The target is a helix-turn-helix domain-containing protein from Kordiimonas sp.

Target sequence: MDNLKRTIGQRVKLLRSARHLSQEQLAEEIGRGISSISKLERGIMMPGIDTLVLLAGALNCSLDDFVRPLEDTAMKAKGRGERAHLDQEAWAVLANLDNVELKAVISTARAISDLHKSRS

Starting antibody Fv, numbered sequentially along each chain: VH: QVQLVESGGGVVQPGRSLRLSCAASGFNFSYVVLHWVRQAPGKGLEWVALIKQDASEKYYADSVKGRFTISRDNSKNTVYLQVNTLRAEDTALYYCARQGLRDKSALTIILKYWGQGTLVTVSS VL: QSVLTQPPSVSAAPGQMVTISCSGSSSNYEKHDFSWYQHLPGTAPKLLIYDNDKRVSGIPDRFSGSKSGTSVTLGITGLQTGDEADYYCGTADSSGNAGVFGGGTKLTVL

Co-folded model of the target and the binder:
Amino acid sequence: MDNLKRTIGQRVKLLRSARHLSQEQLAEEIGRGISSISKLERGIMMPGIDTLVLLAGALNCSLDDFVRPLEDTAMKAKGRGERAHLDQEAWAVLANLDNVELKAVISTARAISDLHKSRS
Amino acid sequence: QVQLVESGGGVVQPGRSLRLSCAASGFNFSYVVLHWVRQAPGKGLEWVALIKQDASEKYYADSVKGRFTISRDNSKNTVYLQVNTLRAEDTALYYCARQGLRDKSALTIILKYWGQGTLVTVSS
Amino acid sequence: QSVLTQPPSVSAAPGQMVTISCSGSSSNYEKHDFSWYQHLPGTAPKLLIYDNDKRVSGIPDRFSGSKSGTSVTLGITGLQTGDEADYYCGTADSSGNAGVFGGGTKLTVL
């Protein structure tokens, strides 16, 4: 389905950019042509399962992370495009952190969450 | 950024043991094959061992078979080399390296990412 | 034991070119693909060339690789003093389950 091609392409681009990799560098990492990465990221080409496994390895994610559907039915609220974008960016950034760094982020997020609860 | 950081080296007497560790980040650790490569003083690079994504497949150089054991803990993103019954000729800088992710379509091993190494000195 | 033979040393002046050979001891290596590594003192080895002739992204195009039969060649043109290093070829053994390196070649830039 064309939406799946777009979802995979967007996620690959986001994760690649978060790691400061060019399309050429990602293609090299997984043993593919640069044009294949470009077509994949633009949603023109559906990658095979073997390519998705290689991408998951290179981009520090699971195979599931490429195919999980966007929550379009939950995104009908106005301004939800910005929230969905922020969620994707947060996921891509967090996936690049080591355990020590991630614990620091969790501590900060928990403090913000506690502050929010105390105001209600 | 891919990082590999070795540790656990030191000065030991012949016949003793060490456990070397390599902490990895910046890639999906469970999807990769990992290697140990060493360089003795004044010598070239020597491949030592590899461990496949499925930790049940492990391969060793003849020079270390039966004395060294490679293992991995995917929950800690760490590969280990247990170096037992150490000999003077095992004195070397030990590197951790990650194999490339590409399909195996030809006989090759591509080691693009390396750590800085951990030094093992076997001295009486 | 190394089954890949490299010359122990090569030298040339800055701006010149060198080639470094790596020969497999068995006809089985005709089916193998080779990598080239640069090893500067005090640093980790650095992959230059993979699959016989493919340059790693960011490596200058004055580094090149080629293969003929069981032999591979690293070419370096426009030599710079910073190219002074040890160079290793590498591949898999006949089983595909073990790594093999050549004995290494010391490049001196005079």

Every structure and outcome described here is computed, and none comes from measurement.

The first trial, heavy F27V + K112R, is disfavored by the calculation. It shrinks an aromatic side chain in CDR-H1 and exchanges one positive residue for another in CDR-H3. Neither the starting design nor the variant settles into a reliable pose, so contacts cannot explain the result. The start remains the reference.

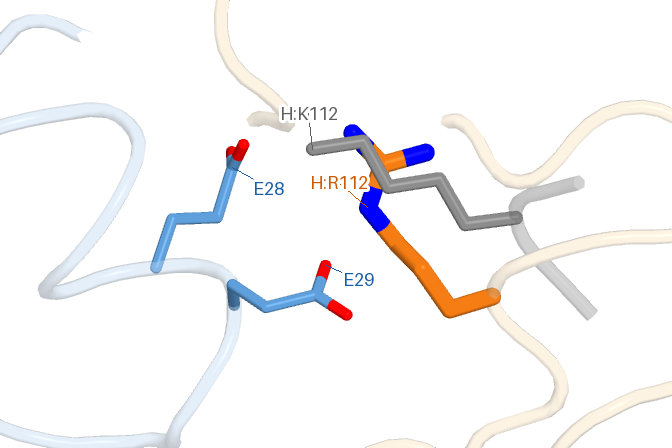
Heavy K112R is shown with target Glu28 and Glu29, the old side chain in gray, the new in orange and target residues in blue. These views use one predicted model apiece and draw its polar contacts as dashes; the text goes by what most predictions agree on, which may be fewer bonds.

Heavy V32H + light S57Y leaves computed binding about level. In the variant, heavy His32 of CDR-H1 rests against target Gly57, while light Tyr57 of CDR-L2 lies on target Glu24 and Gln25 and hydrogen-bonds to Glu28 through its backbone. These contacts bring no clear advantage over the reference, and the swaps are not kept.

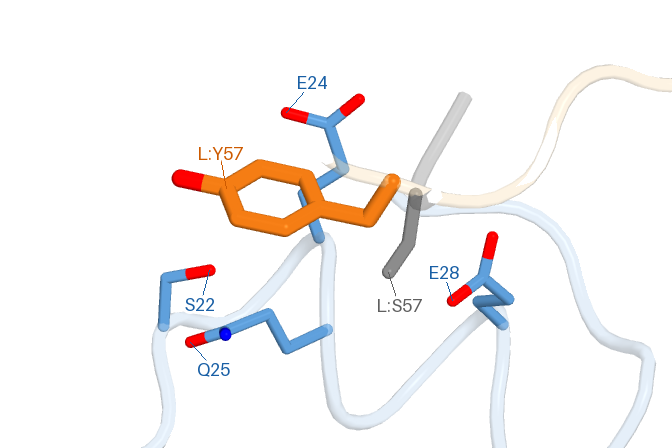
Light S57Y is shown with target Ser22, Glu24, Gln25 and Glu28.

With heavy F27G + N28D + L101D, computed binding goes down. The swaps remove hydrophobic side chains from CDR-H1 and CDR-H3 and add negative charge to both loops. The pose is still uncertain, leaving the cause open.

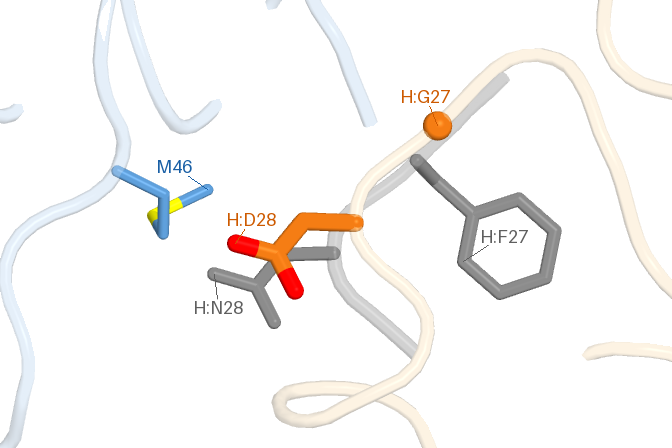
Heavy N28D and F27G appear with target Met46, the old binder superimposed on the new pose.

Heavy D103E + Y113F is predicted to diminish binding. Both CDR-H3 swaps are conservative, one lengthening an acid and the other removing a hydroxyl. No dependable contacts emerge to account for the decline.

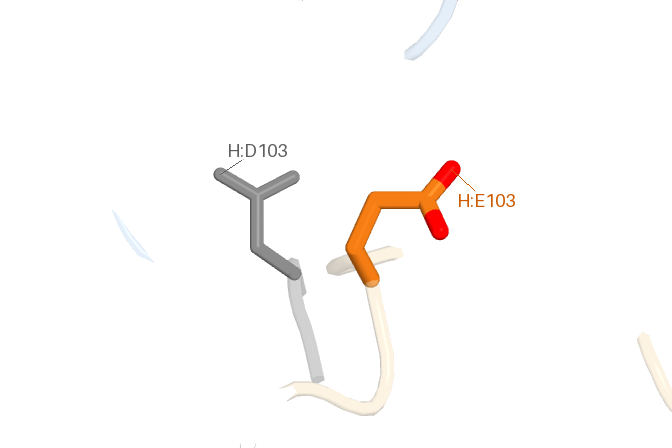
Heavy D103E is shown with the old binder superimposed on the new pose and no target residue near enough to draw.

The calculation disfavors heavy Y31F + light R55E, which takes a hydroxyl from CDR-H1 and reverses a charge in CDR-L2. The placement on the target is again too uncertain to interpret, and the reference stays.

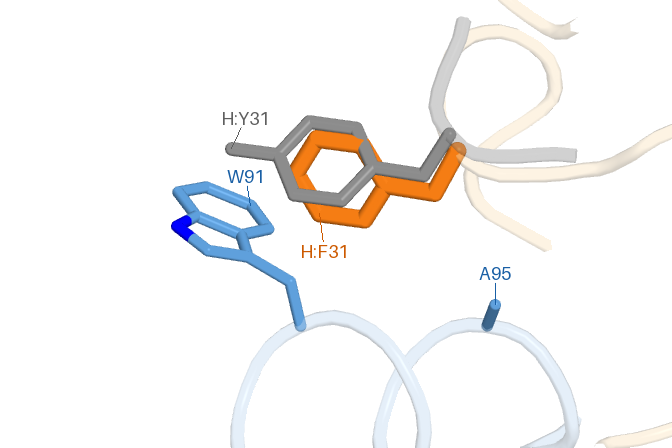
Heavy Y31F appears with target Trp91 and Ala95, the old binder superimposed on the new pose.

Heavy G100L + light D33L + Y50R is predicted to boost binding greatly. A defined pose now appears. Heavy Leu100 supplies a CDR-H3 side chain where glycine had none and rests on target Glu29. Light Arg50, a framework residue, lies along target Glu28 and forms a salt bridge with it. Light Leu33 in CDR-L1 makes no lasting contact.

Glutamate offers both a charged tip and a short hydrocarbon stem, so arginine and leucine are plausible partners for this acidic helix, although no swap can be credited alone. All three enter the new reference.

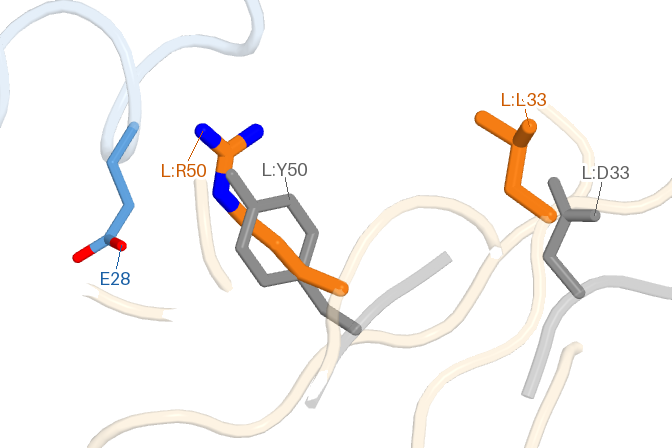
Light Y50R and D33L are shown with target Glu28.

Computed binding falls sharply with heavy R98Q + D103L + K112R. In the reference, each of these CDR-H3 residues forms a salt bridge: heavy Arg98 with target Glu29, heavy Asp103 with target Arg32, and heavy Lys112 with target Glu28. The variant has no reliable pose. Removing the charges at 98 and 103 is a likely cause, even though Asp103 also sits near the like charge of target Asp50. The part played by Arg112, which stays positive, cannot be separated.

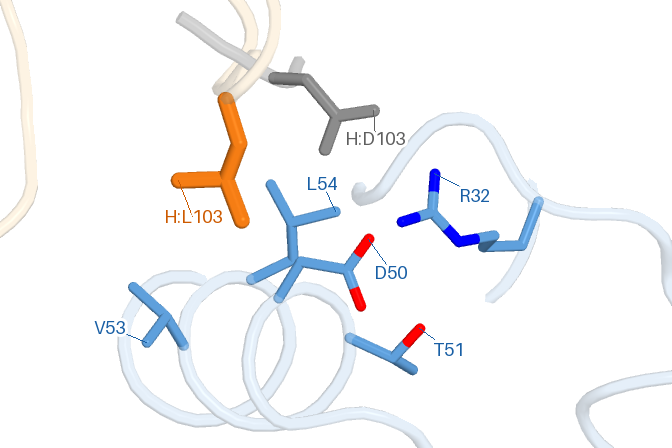
Heavy D103L is shown with target Arg32, Asp50, Thr51, Val53 and Leu54.

Heavy R98N + light R50Q is strongly disfavored by the calculation. Neutral amides replace the arginines that paired with target Glu29 and Glu28, and the defined pose is lost. Amides can donate hydrogen bonds but cannot balance a charge, which suggests that these glutamates need positive partners.

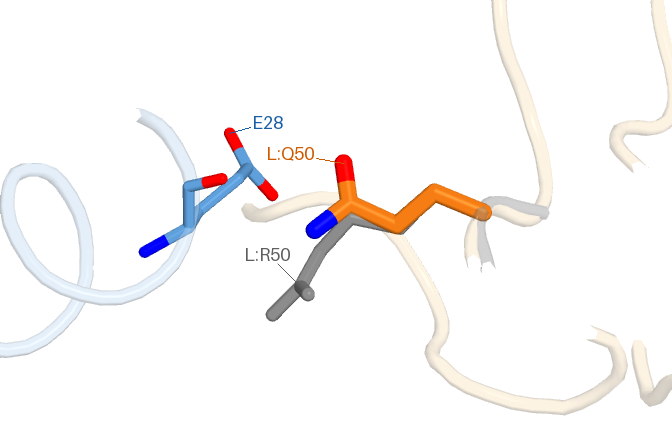
Light R50Q appears with target Glu28, the variant superimposed on the earlier design's pose.

For heavy N28P + L101F, the prediction is a large drop in binding. Heavy Asn28 in CDR-H1 had touched target Gly57 and Asn60 and hydrogen-bonded to Asn60 and the backbone of Cys61. Proline, which has no hydrogen to donate, touches target Arg19 and Asn60 without those bonds.

Heavy Phe101 keeps the leucine's backbone bond to target Glu29 and its contact with Gly57 and Ala58, but trades Ile30 and Leu54 for contact with Glu29. Heavy Tyr31 also shifts from target Ala56 and Gly57 to Asn60. Lost hydrogen bonds, a poorly fitting ring, or both may be responsible.

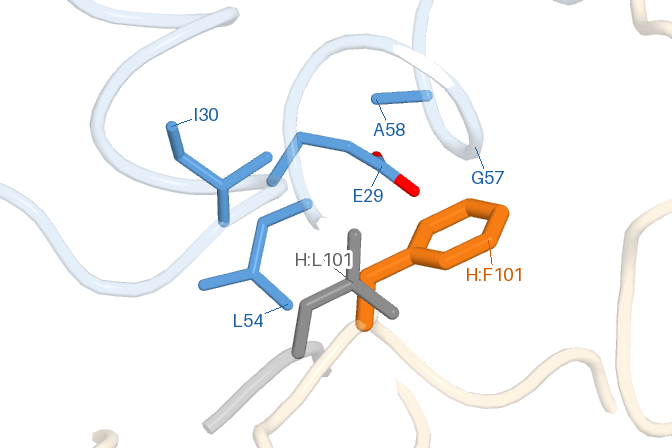
Heavy L101F is shown with target Glu29, Ile30, Leu54, Gly57 and Ala58.

Heavy N28T + Y31M + light V56M sends computed binding far down. Heavy Thr28 makes a backbone bond to target Gly57 but gives up the asparagine's bonds to Asn60 and Cys61. Heavy Met31 touches target Val53 and Gly57, where tyrosine covered Ala56 and Gly57. Light Met56 meets target Glu28, as valine did.

Farther away, heavy Arg102 loses its hydrogen bonds to the backbone of target Glu28 and Glu29, and light Arg50 lies less closely along Glu28. The swaps seem to unsettle the wider interface, and a new contact between heavy Asp103 and target Leu54 does not compensate.

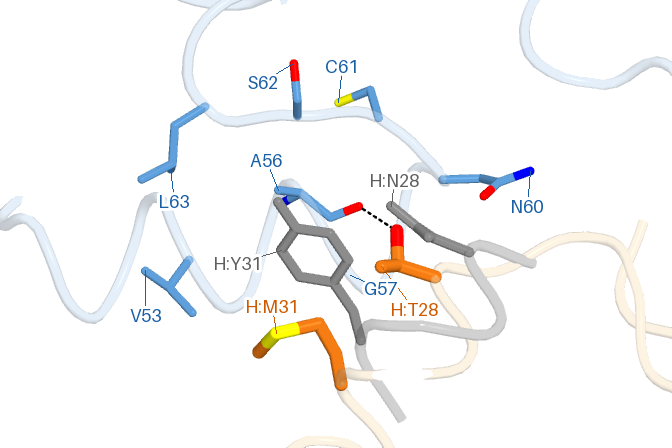
Heavy Y31M and N28T are shown with target Val53, Ala56, Gly57, Asn60, Cys61, Ser62 and Leu63.

Light V56A + S57Y is favored by the calculation. Alanine only grazes target Glu28, on which valine had rested. Light Tyr57 keeps the serine's backbone bond to Glu28 and spreads its ring over target Glu24 and Gln25, while heavy Leu101 gains contact with target Glu29. The ring's added coverage of the helix may explain the gain, perhaps helped by a smaller neighbor. S57Y was part of a neutral pair earlier, so its value may depend on an interface already in place. Both swaps join the reference.

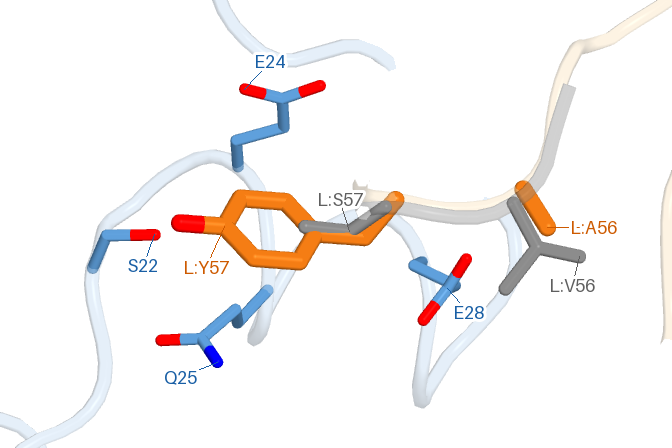
Light S57Y and V56A are shown with target Ser22, Glu24, Gln25 and Glu28.

With heavy F29I + V32H, computed binding goes up. Neither original CDR-H1 residue held a lasting contact with the target, and heavy Ile29 makes none either. Heavy His32, however, hydrogen-bonds to the backbone of target Gly57, near the end of a helix, something valine's side chain cannot do. Heavy Asn28 also gains contact with target Asp98, and heavy framework Asn74 makes a backbone bond to target Asn99. The histidine offers the most direct explanation, though isoleucine may help by reshaping the loop. The pair is carried forward.

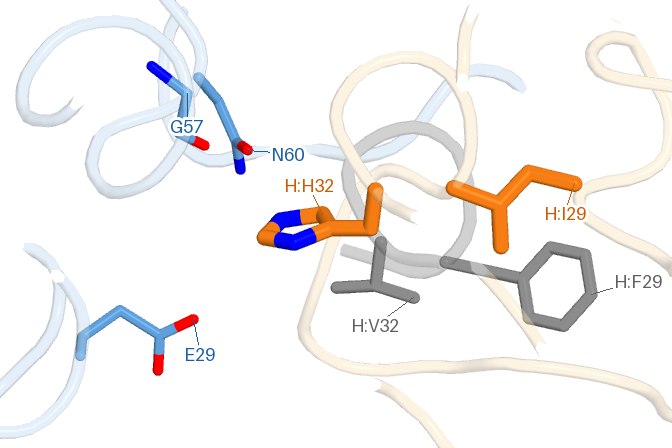
Heavy V32H and F29I are shown with target Glu29, Gly57 and Asn60.

Heavy R102S + D103Y is predicted to diminish binding severely. Heavy Arg102 had bonded to the backbone of target Glu28 and Glu29 and rested on Gly31, whereas the short serine makes no steady contact. Heavy Tyr103 lies against target Arg32 but cannot form the aspartate's salt bridge. The contacts of heavy Asn28, Asn74 and Asn77 with target Asp98 and Asn99 also disappear. New hydrogen bonds from heavy Tyr31 to target Cys61 and from heavy Tyr113 to target Glu29 apparently fall short of replacing these losses, and the reference stands.

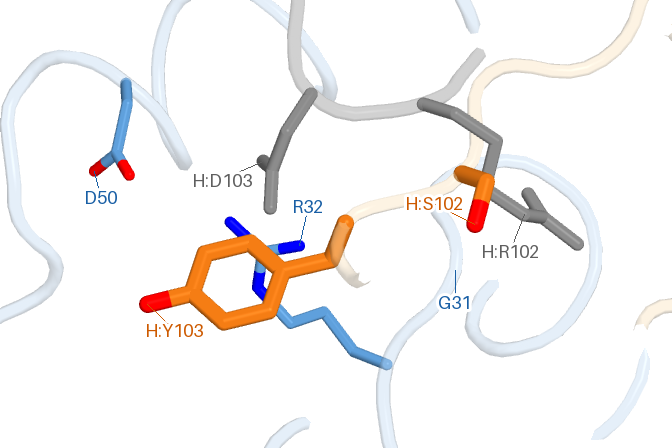
Heavy D103Y and R102S appear with target Gly31, Arg32 and Asp50, the old binder superimposed on the new pose.

Heavy F27L + light A56P + Y57R lowers computed binding steeply. Heavy Leu27 loses the phenylalanine's faint contacts with target Arg19, Asn60 and Asp98. Light Pro56 grazes target Glu28 much as alanine did. Light Arg57 merely brushes target Ser22, Glu24, Gln25 and Glu28, without the ring's close fit or the backbone bond, and heavy Leu100 loses contact with Glu28. Arginine finds no salt bridge here despite the nearby acids, and proline may also distort the loop. None of the swaps is kept.

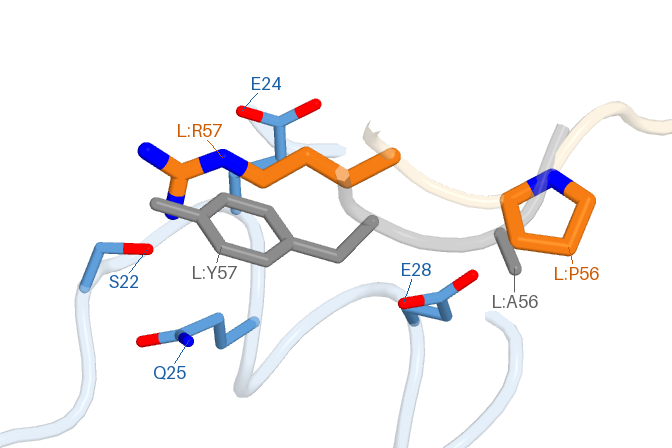
Light Y57R and A56P are shown with target Ser22, Glu24, Gln25 and Glu28.

The best design overall carries heavy F29I + V32H + G100L and light D33L + Y50R + V56A + S57Y. It has a confidently modelled interface and is predicted to bind far better than the start.

Final sequence: VH: QVQLVESGGGVVQPGRSLRLSCAASGFNISYHVLHWVRQAPGKGLEWVALIKQDASEKYYADSVKGRFTISRDNSKNTVYLQVNTLRAEDTALYYCARQLLRDKSALTIILKYWGQGTLVTVSS VL: QSVLTQPPSVSAAPGQMVTISCSGSSSNYEKHLFSWYQHLPGTAPKLLIRDNDKRAYGIPDRFSGSKSGTSVTLGITGLQTGDEADYYCGTADSSGNAGVFGGGTKLTVL

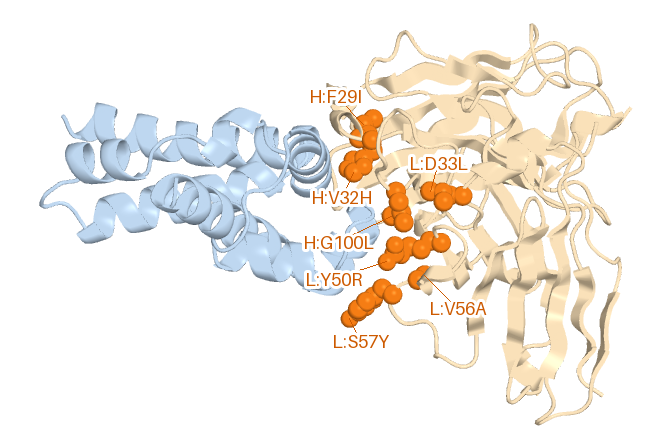
The final complex is shown with the target in pale blue, the binder in pale orange and side chains that differ from the start as orange spheres.

The predictions favor a binder built around target Glu28 and Glu29. Light Arg50 and heavy Lys112 supply positive charge to Glu28, and heavy Arg98 does so for Glu29. Leucines at heavy 100 and 101 provide nonpolar contact, the latter reaching target Gly57 and Ala58. Heavy Arg102 bonds to the backbone of both glutamates, and an acid at heavy 103 pairs with target Arg32.

Around this center, the calculation prefers tyrosine at light 57 over target Glu24 and Gln25, with a small neighbor at light 56. It also prefers heavy His32 and Tyr31 beside target Gly57, and heavy Asn28, Asn74 and Asn77 near target Asp98 and Asn99. It disfavors variants that neutralize the salt bridges, shorten heavy Arg102, put a ring at heavy 101, replace heavy Asn28, or exchange light Ala56 and Tyr57 for proline and arginine. Because every swap came with others, these preferences are firmer for the combinations than for any single residue.